Researcher: What surface does this 66-residue minibinder cover on its target, a HEAT repeat-containing protein from Flavobacteriaceae?

The target sequence is: MNNLNLDNILSNRLDKDFLIQLFQEQKEVHTAAIQVALSNKQPQAWRATWILTHCTSKNDSRIIPYISNFIEKIPKQKDGQQRETIKILDKMKLNDEQEGKLFDICMSIWENLAKAPAVRYLAFKFIHKTCQKYPELSGEMSFISQDQYLETLSPGIQKNVKKIIKTGK

The starting binder is: SVVDAMLELFLDNAHTPDDAIRLVREVERFIEENPELTEEEKKDLSAIAIVFIVLFVYMPDDGDDF

Modeller: A largely helical, hydrophobic patch bordered by charged and polar residues, contacted mostly by the binder's third helix. All structures and outcomes here are computed, not measured. Each variant is compared with the baseline, the best design so far.

Researcher: In the binder's third helix, Lys43 touches target Asn2 and Glu28, and Val51 touches target Phe23, Val29, Ala32 and Ala33. Isoleucine in place of Lys43 with lysine in place of Val51 would impair recognition. True?

Modeller: True, predicted recognition is impaired, and no reliable pose emerges. Burying a charge among hydrophobic residues is a plausible cause, though either substitution could contribute.

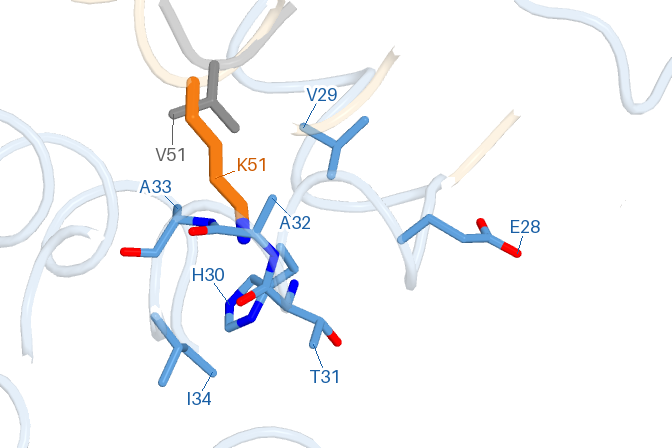
Lysine in place of Val51, overlaid on the earlier pose near target Val29, Ala32 and Ala33, with the old side chain gray, the new orange and target residues blue. Each close-up shows one of several predicted models, with close polar atoms joined by dashes; the text counts only contacts that most of the models share.

Researcher: On that helix, Ile48 grazes target Ala32, and Phe56 grazes target Gln44 and Arg47. How do methionine in place of Ile48 and histidine in place of Phe56 look for binding?

Modeller: Poor; predicted binding deteriorates. The binder's placement becomes uncertain, and such marginal contacts don't explain why.

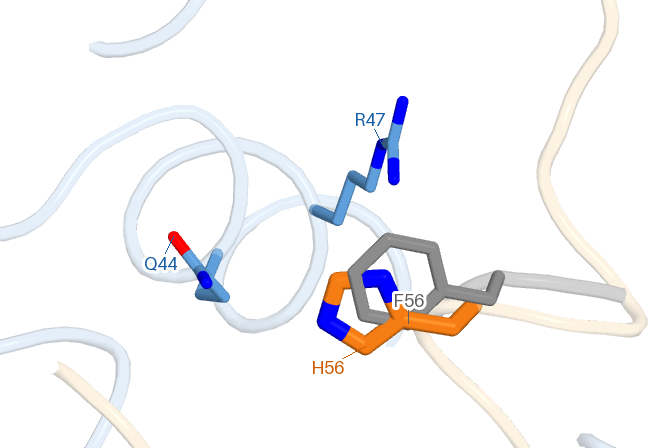
Histidine in place of Phe56, near target Gln44 and Arg47.

Researcher: Third-helix Leu55 rests against target Arg47 and Ala48, while loop residue Asp64 brushes target Trp46. Can serine in place of Leu55 with methionine in place of Asp64 be regarded as beneficial?

Modeller: No, the pair is predicted to be detrimental, with no dependable pose. Small, polar serine probably forfeits leucine's packing, though its effect isn't isolated.

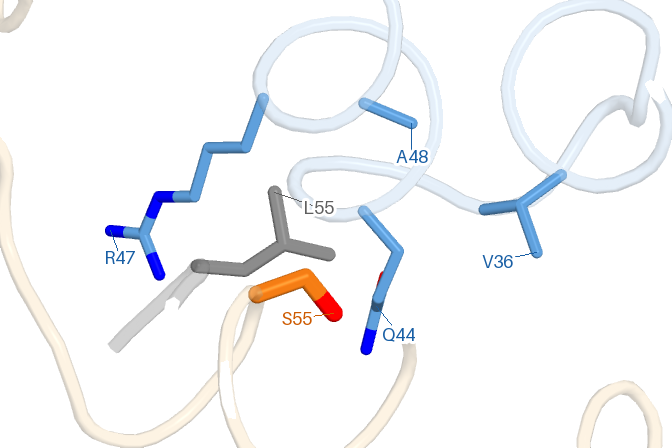
Serine in place of Leu55, near target Val36, Gln44, Arg47 and Ala48.

Researcher: Third-helix Glu39 has no lasting target contact. Would you expect aspartate in its place to help?

Modeller: No, modelled engagement seems unaffected. Aspartate keeps the charge and also makes no steady contact, though binder Asp44 now lies near the like-charged target Glu28. The starting design remains the baseline.

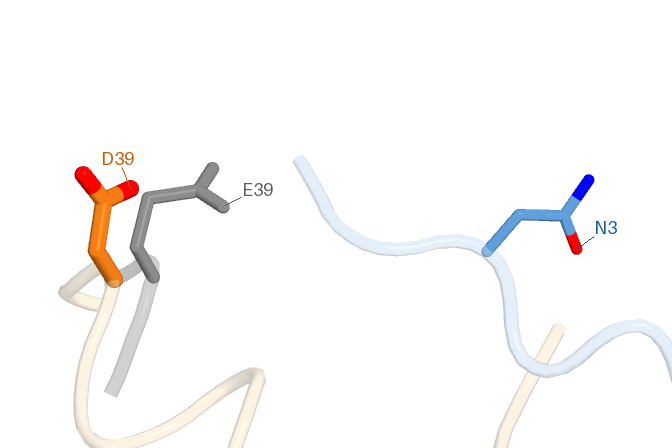
Aspartate in place of Glu39, with target Asn3.

Researcher: In the third helix, Ala47 meets target Glu28 and Val29, and Tyr58 meets target Leu14. Leucine in place of Ala47 with serine in place of Tyr58 would impair recognition. True?

Modeller: True, computed recognition suffers, and the docking is unresolved. Leucine may crowd a tight spot, serine may lose aromatic packing, or both.

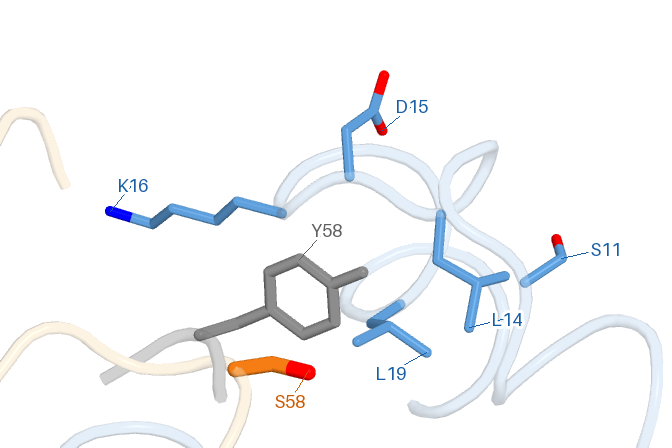
Serine in place of Tyr58, overlaid on the earlier pose near target Leu14, Lys16 and Leu19.

Researcher: Binder Ile50 contacts target Leu4, Ile9 and Val29, beside Val51 in its hydrophobic pocket. How do valine in place of Ile50 and tryptophan in place of Val51 look?

Modeller: Poor; modelled binding weakens, without a trustworthy pose. Tryptophan is probably too large for the pocket, and valine may leave a gap next door.

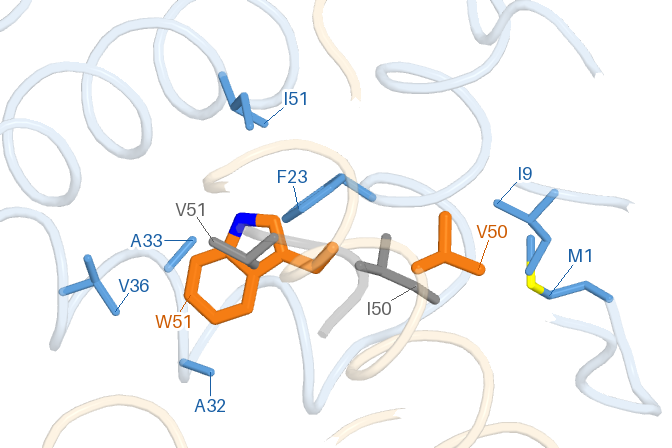
Tryptophan in place of Val51 and valine in place of Ile50, near target Ile9, Phe23 and Ala32.

Researcher: Binder loop residue His15 skims target Lys41, and second-helix Val24 touches target Leu6. Can aspartate in place of His15 with alanine in place of Val24 be considered beneficial?

Modeller: Yes, the predicted benefit is large, and this becomes the baseline. Asp15 forms a salt bridge with target Lys41, while Ala24 still touches Leu6. Binder Arg25 gains packing against target Leu6, and binder Val27 and Glu28 against target Leu4. Charge pairing and a closer fit of the second helix could both contribute.

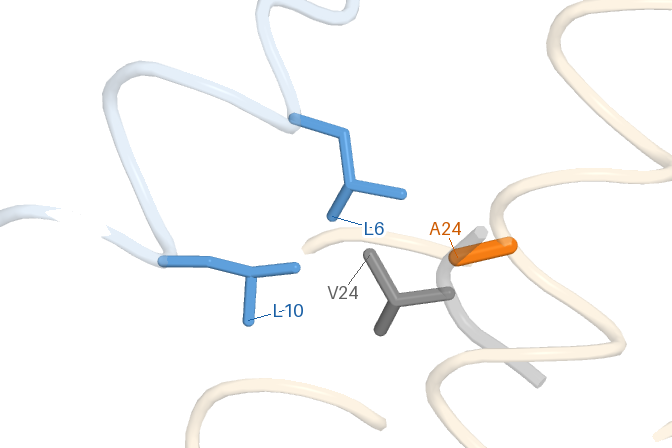
Alanine in place of Val24, near target Leu6 and Leu10.

Researcher: In the binder's first helix, Leu7 touches target Gln35. Leu11 touches target Ser39 and Lys41, with a backbone hydrogen bond to the latter. Would you expect phenylalanine in place of Leu7 with proline in place of Leu11 to help?

Modeller: No, they are expected to hinder engagement greatly. No convincing pose remains. Proline may distort the helix, and phenylalanine may fit badly.

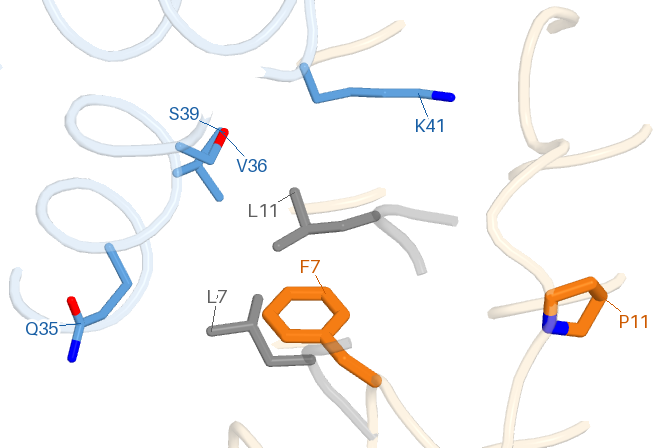
Phenylalanine in place of Leu7 and proline in place of Leu11, overlaid on the earlier pose near target Gln35, Ser39 and Lys41.

Researcher: Binder loop residue Ala14 just reaches target Gln44. Glutamine in its place would impair recognition. True?

Modeller: True, and severely, by prediction. Gln14 makes a backbone hydrogen bond to target Lys41, and binder Leu55 gains target Val36. Binder Tyr58 trades packing against target Arg13 for a hydrogen bond to the target's Leu10 backbone. These contacts don't explain so large a loss.

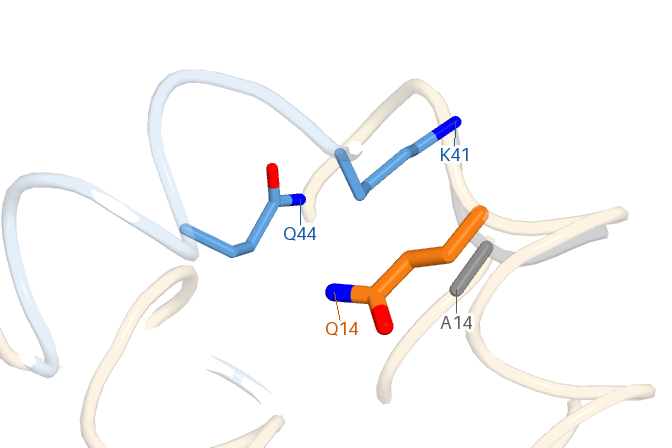
Glutamine in place of Ala14, near target Lys41 and Gln44.

Researcher: How does arginine in place of Ala47, which lies against target Glu28 and Val29, look for binding?

Modeller: Very poor; predicted binding falls sharply. Arg47 hydrogen-bonds to target Gln26 and touches Val29. Despite some gains elsewhere, binder Leu11 loses its packing against target Ser39 and Lys41, and binder Lys43 loses target Glu28. The long side chain probably shifts the binder.

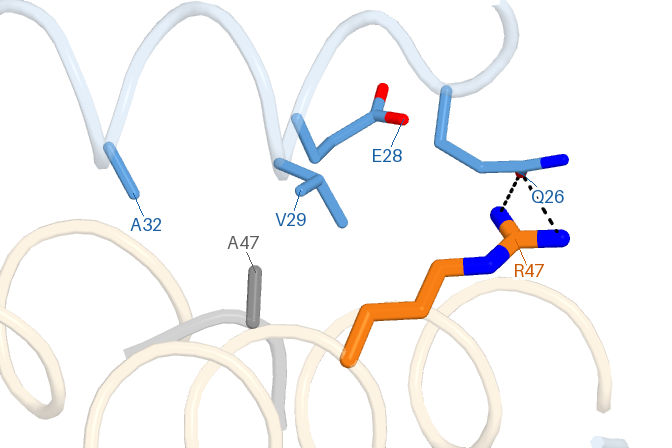
Arginine in place of Ala47, near target Gln26, Glu28 and Val29.

Researcher: Binder Leu7 meets target Gln35, and second-helix Val27 meets target Leu4. Can valine in place of Leu7 with methionine in place of Val27 be regarded as beneficial?

Modeller: No, the computed effect is highly detrimental, leaving the placement uncertain. Valine is shorter than leucine and less suited to helices, while methionine might crowd target Leu4.

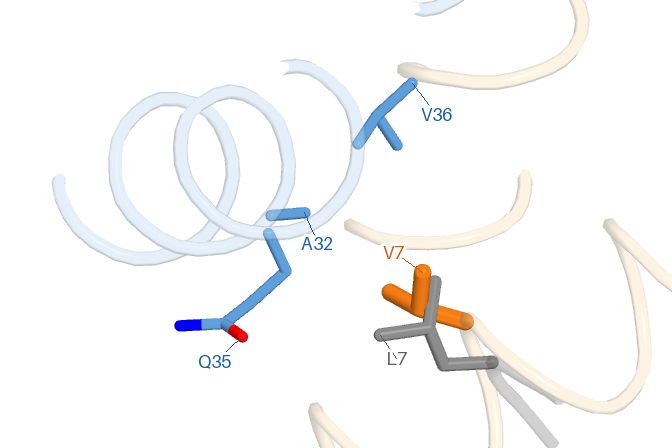
Valine in place of Leu7, near target Ala32, Gln35 and Val36.

Researcher: Second-helix Arg25 touches target Leu6 and forms a salt bridge with target Asp7. Would you expect proline in its place to help, together with histidine in place of Leu7, beside target Gln35?

Modeller: No, predicted engagement is far worse. His7 touches target Ala32 and Gln35, but Pro25 holds no steady contact, and binder Val27 and Glu28 lose target Leu4. The missing salt bridge and a disturbed helix are plausible causes, though histidine may share the blame.

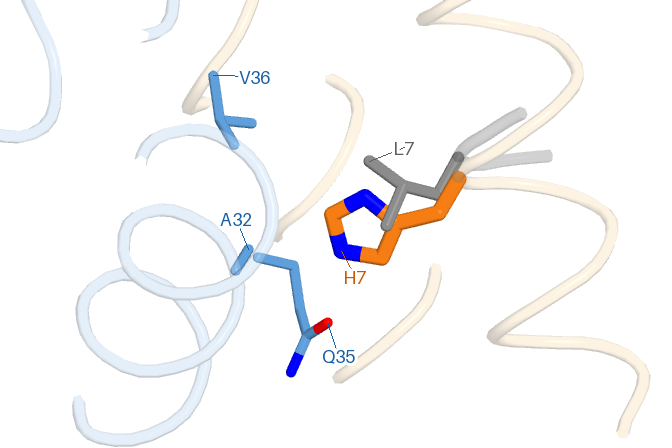
Histidine in place of Leu7, near target Ala32, Gln35 and Val36.

Researcher: Take the first-helix leucines facing target Gln35, Ser39 and Lys41. Isoleucine in place of Leu7 with glutamate in place of Leu11 would impair recognition. True?

Modeller: True, modelled recognition is greatly impaired, with no settled pose. Glutamate could in principle pair with target Lys41, but leucine's nonpolar packing may matter more. Isoleucine's branching could also hurt.

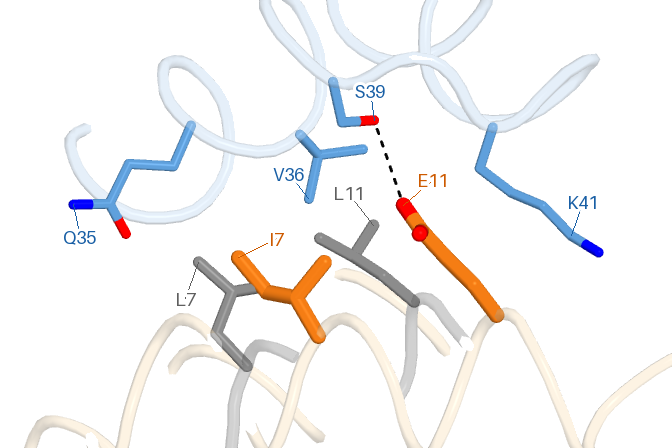
Glutamate in place of Leu11 and isoleucine in place of Leu7, near target Gln35, Ser39 and Lys41.

Researcher: Third-helix Glu40 and Asp62 lack stable target contacts. How do glutamine in place of Glu40 and methionine in place of Asp62 look?

Modeller: Promising: predicted binding improves, and both join the baseline. Gln40 hydrogen-bonds to target Glu28, and Met62 lies against target Leu19 and Trp50. A neutral amide suits an acidic neighbour and methionine suits a hydrophobic surface, so either may be responsible.

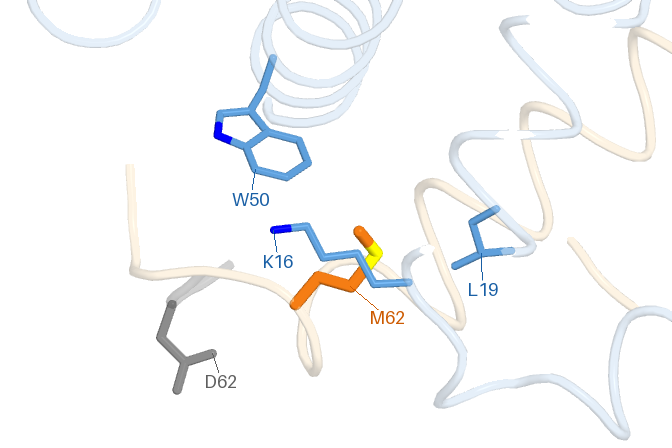
Methionine in place of Asp62, with the old binder overlaid on the new pose, near target Lys16, Leu19 and Trp50.

Researcher: Neighbouring Asp61 has no persistent target contact. Can glutamate in its place be considered beneficial?

Modeller: No, it is predicted to be inconsequential, so the baseline stands. Glu61 keeps the charge and finds no partner either. Binder Met59 loses contact with target Trp50, apparently at little cost.

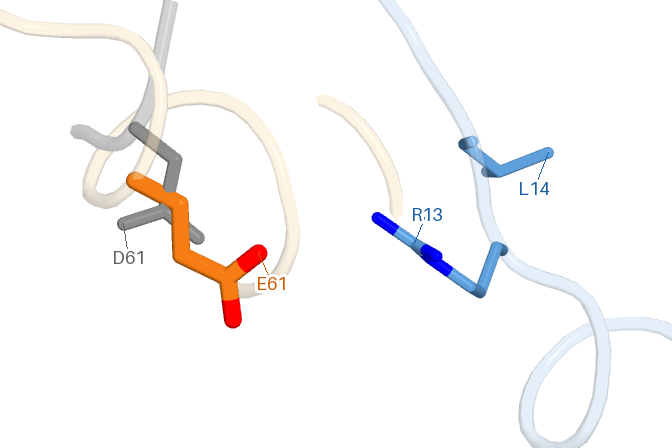
Glutamate in place of Asp61, near target Arg13 and Leu14.

Researcher: In this baseline, binder Phe56 rests against target Gln44. Would you expect valine in its place to help?

Modeller: Yes, it is expected to help greatly, and it is kept. Val56 still touches target Gln44, so the contacts don't explain the gain. A compact nonpolar side chain may let the helix seat more comfortably.

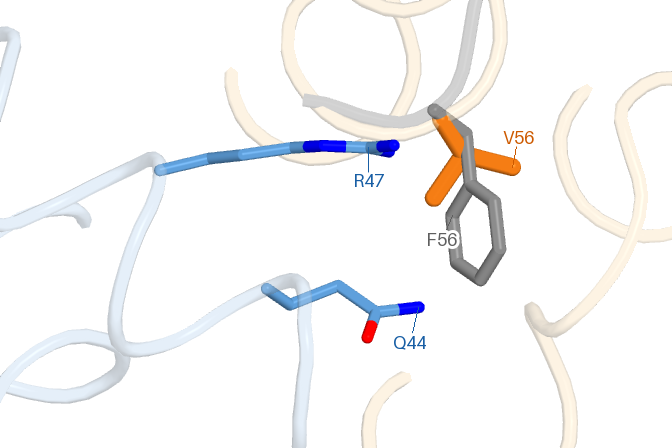
Valine in place of Phe56, near target Gln44 and Arg47.

Researcher: Which design ranks highest overall?

Modeller: That variant, predicted to bind far better than the start. It carries Asp15, Ala24, Gln40, Val56 and Met62.

Its sequence is: SVVDAMLELFLDNADTPDDAIRLAREVERFIEENPELTEQEKKDLSAIAIVFIVLVVYMPDMGDDF

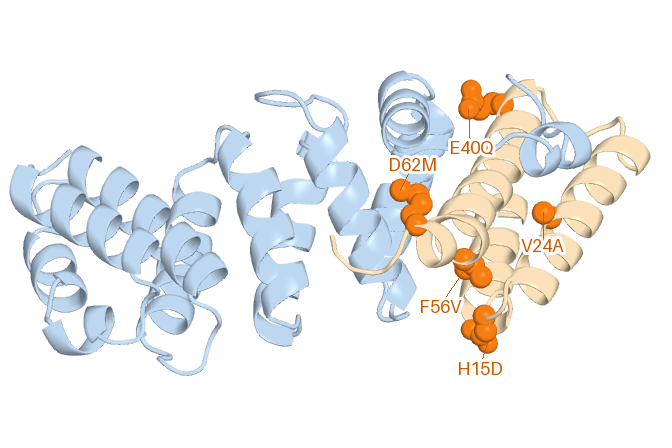
The final complex, with the target pale blue, the binder pale orange and side chains that differ from the start as orange spheres.

Researcher: What does this target want from a binder?

Modeller: The predictions favor a hydrophobic third-helix face, with Ile50, Val51, Val54 and Leu55 covering the patch around target Phe23, Val29 and Val36. They favor small alanine at binder position 47 and valine over phenylalanine at 56. In the first helix and following loop, they favor keeping Ala14 and probably Leu7 and Leu11, though the leucines change only in paired substitutions.

Around that core, also on paired evidence, they favor an acid at binder position 15 facing target Lys41, alanine at 24 against target Leu6, an amide at 40 beside target Glu28, and methionine at 62, which ends up against target Lys16. They disfavor bulk at 14 and 47 and, less certainly, charge or bulk at 51, serine at 55 or 58, and proline within the contacting helices.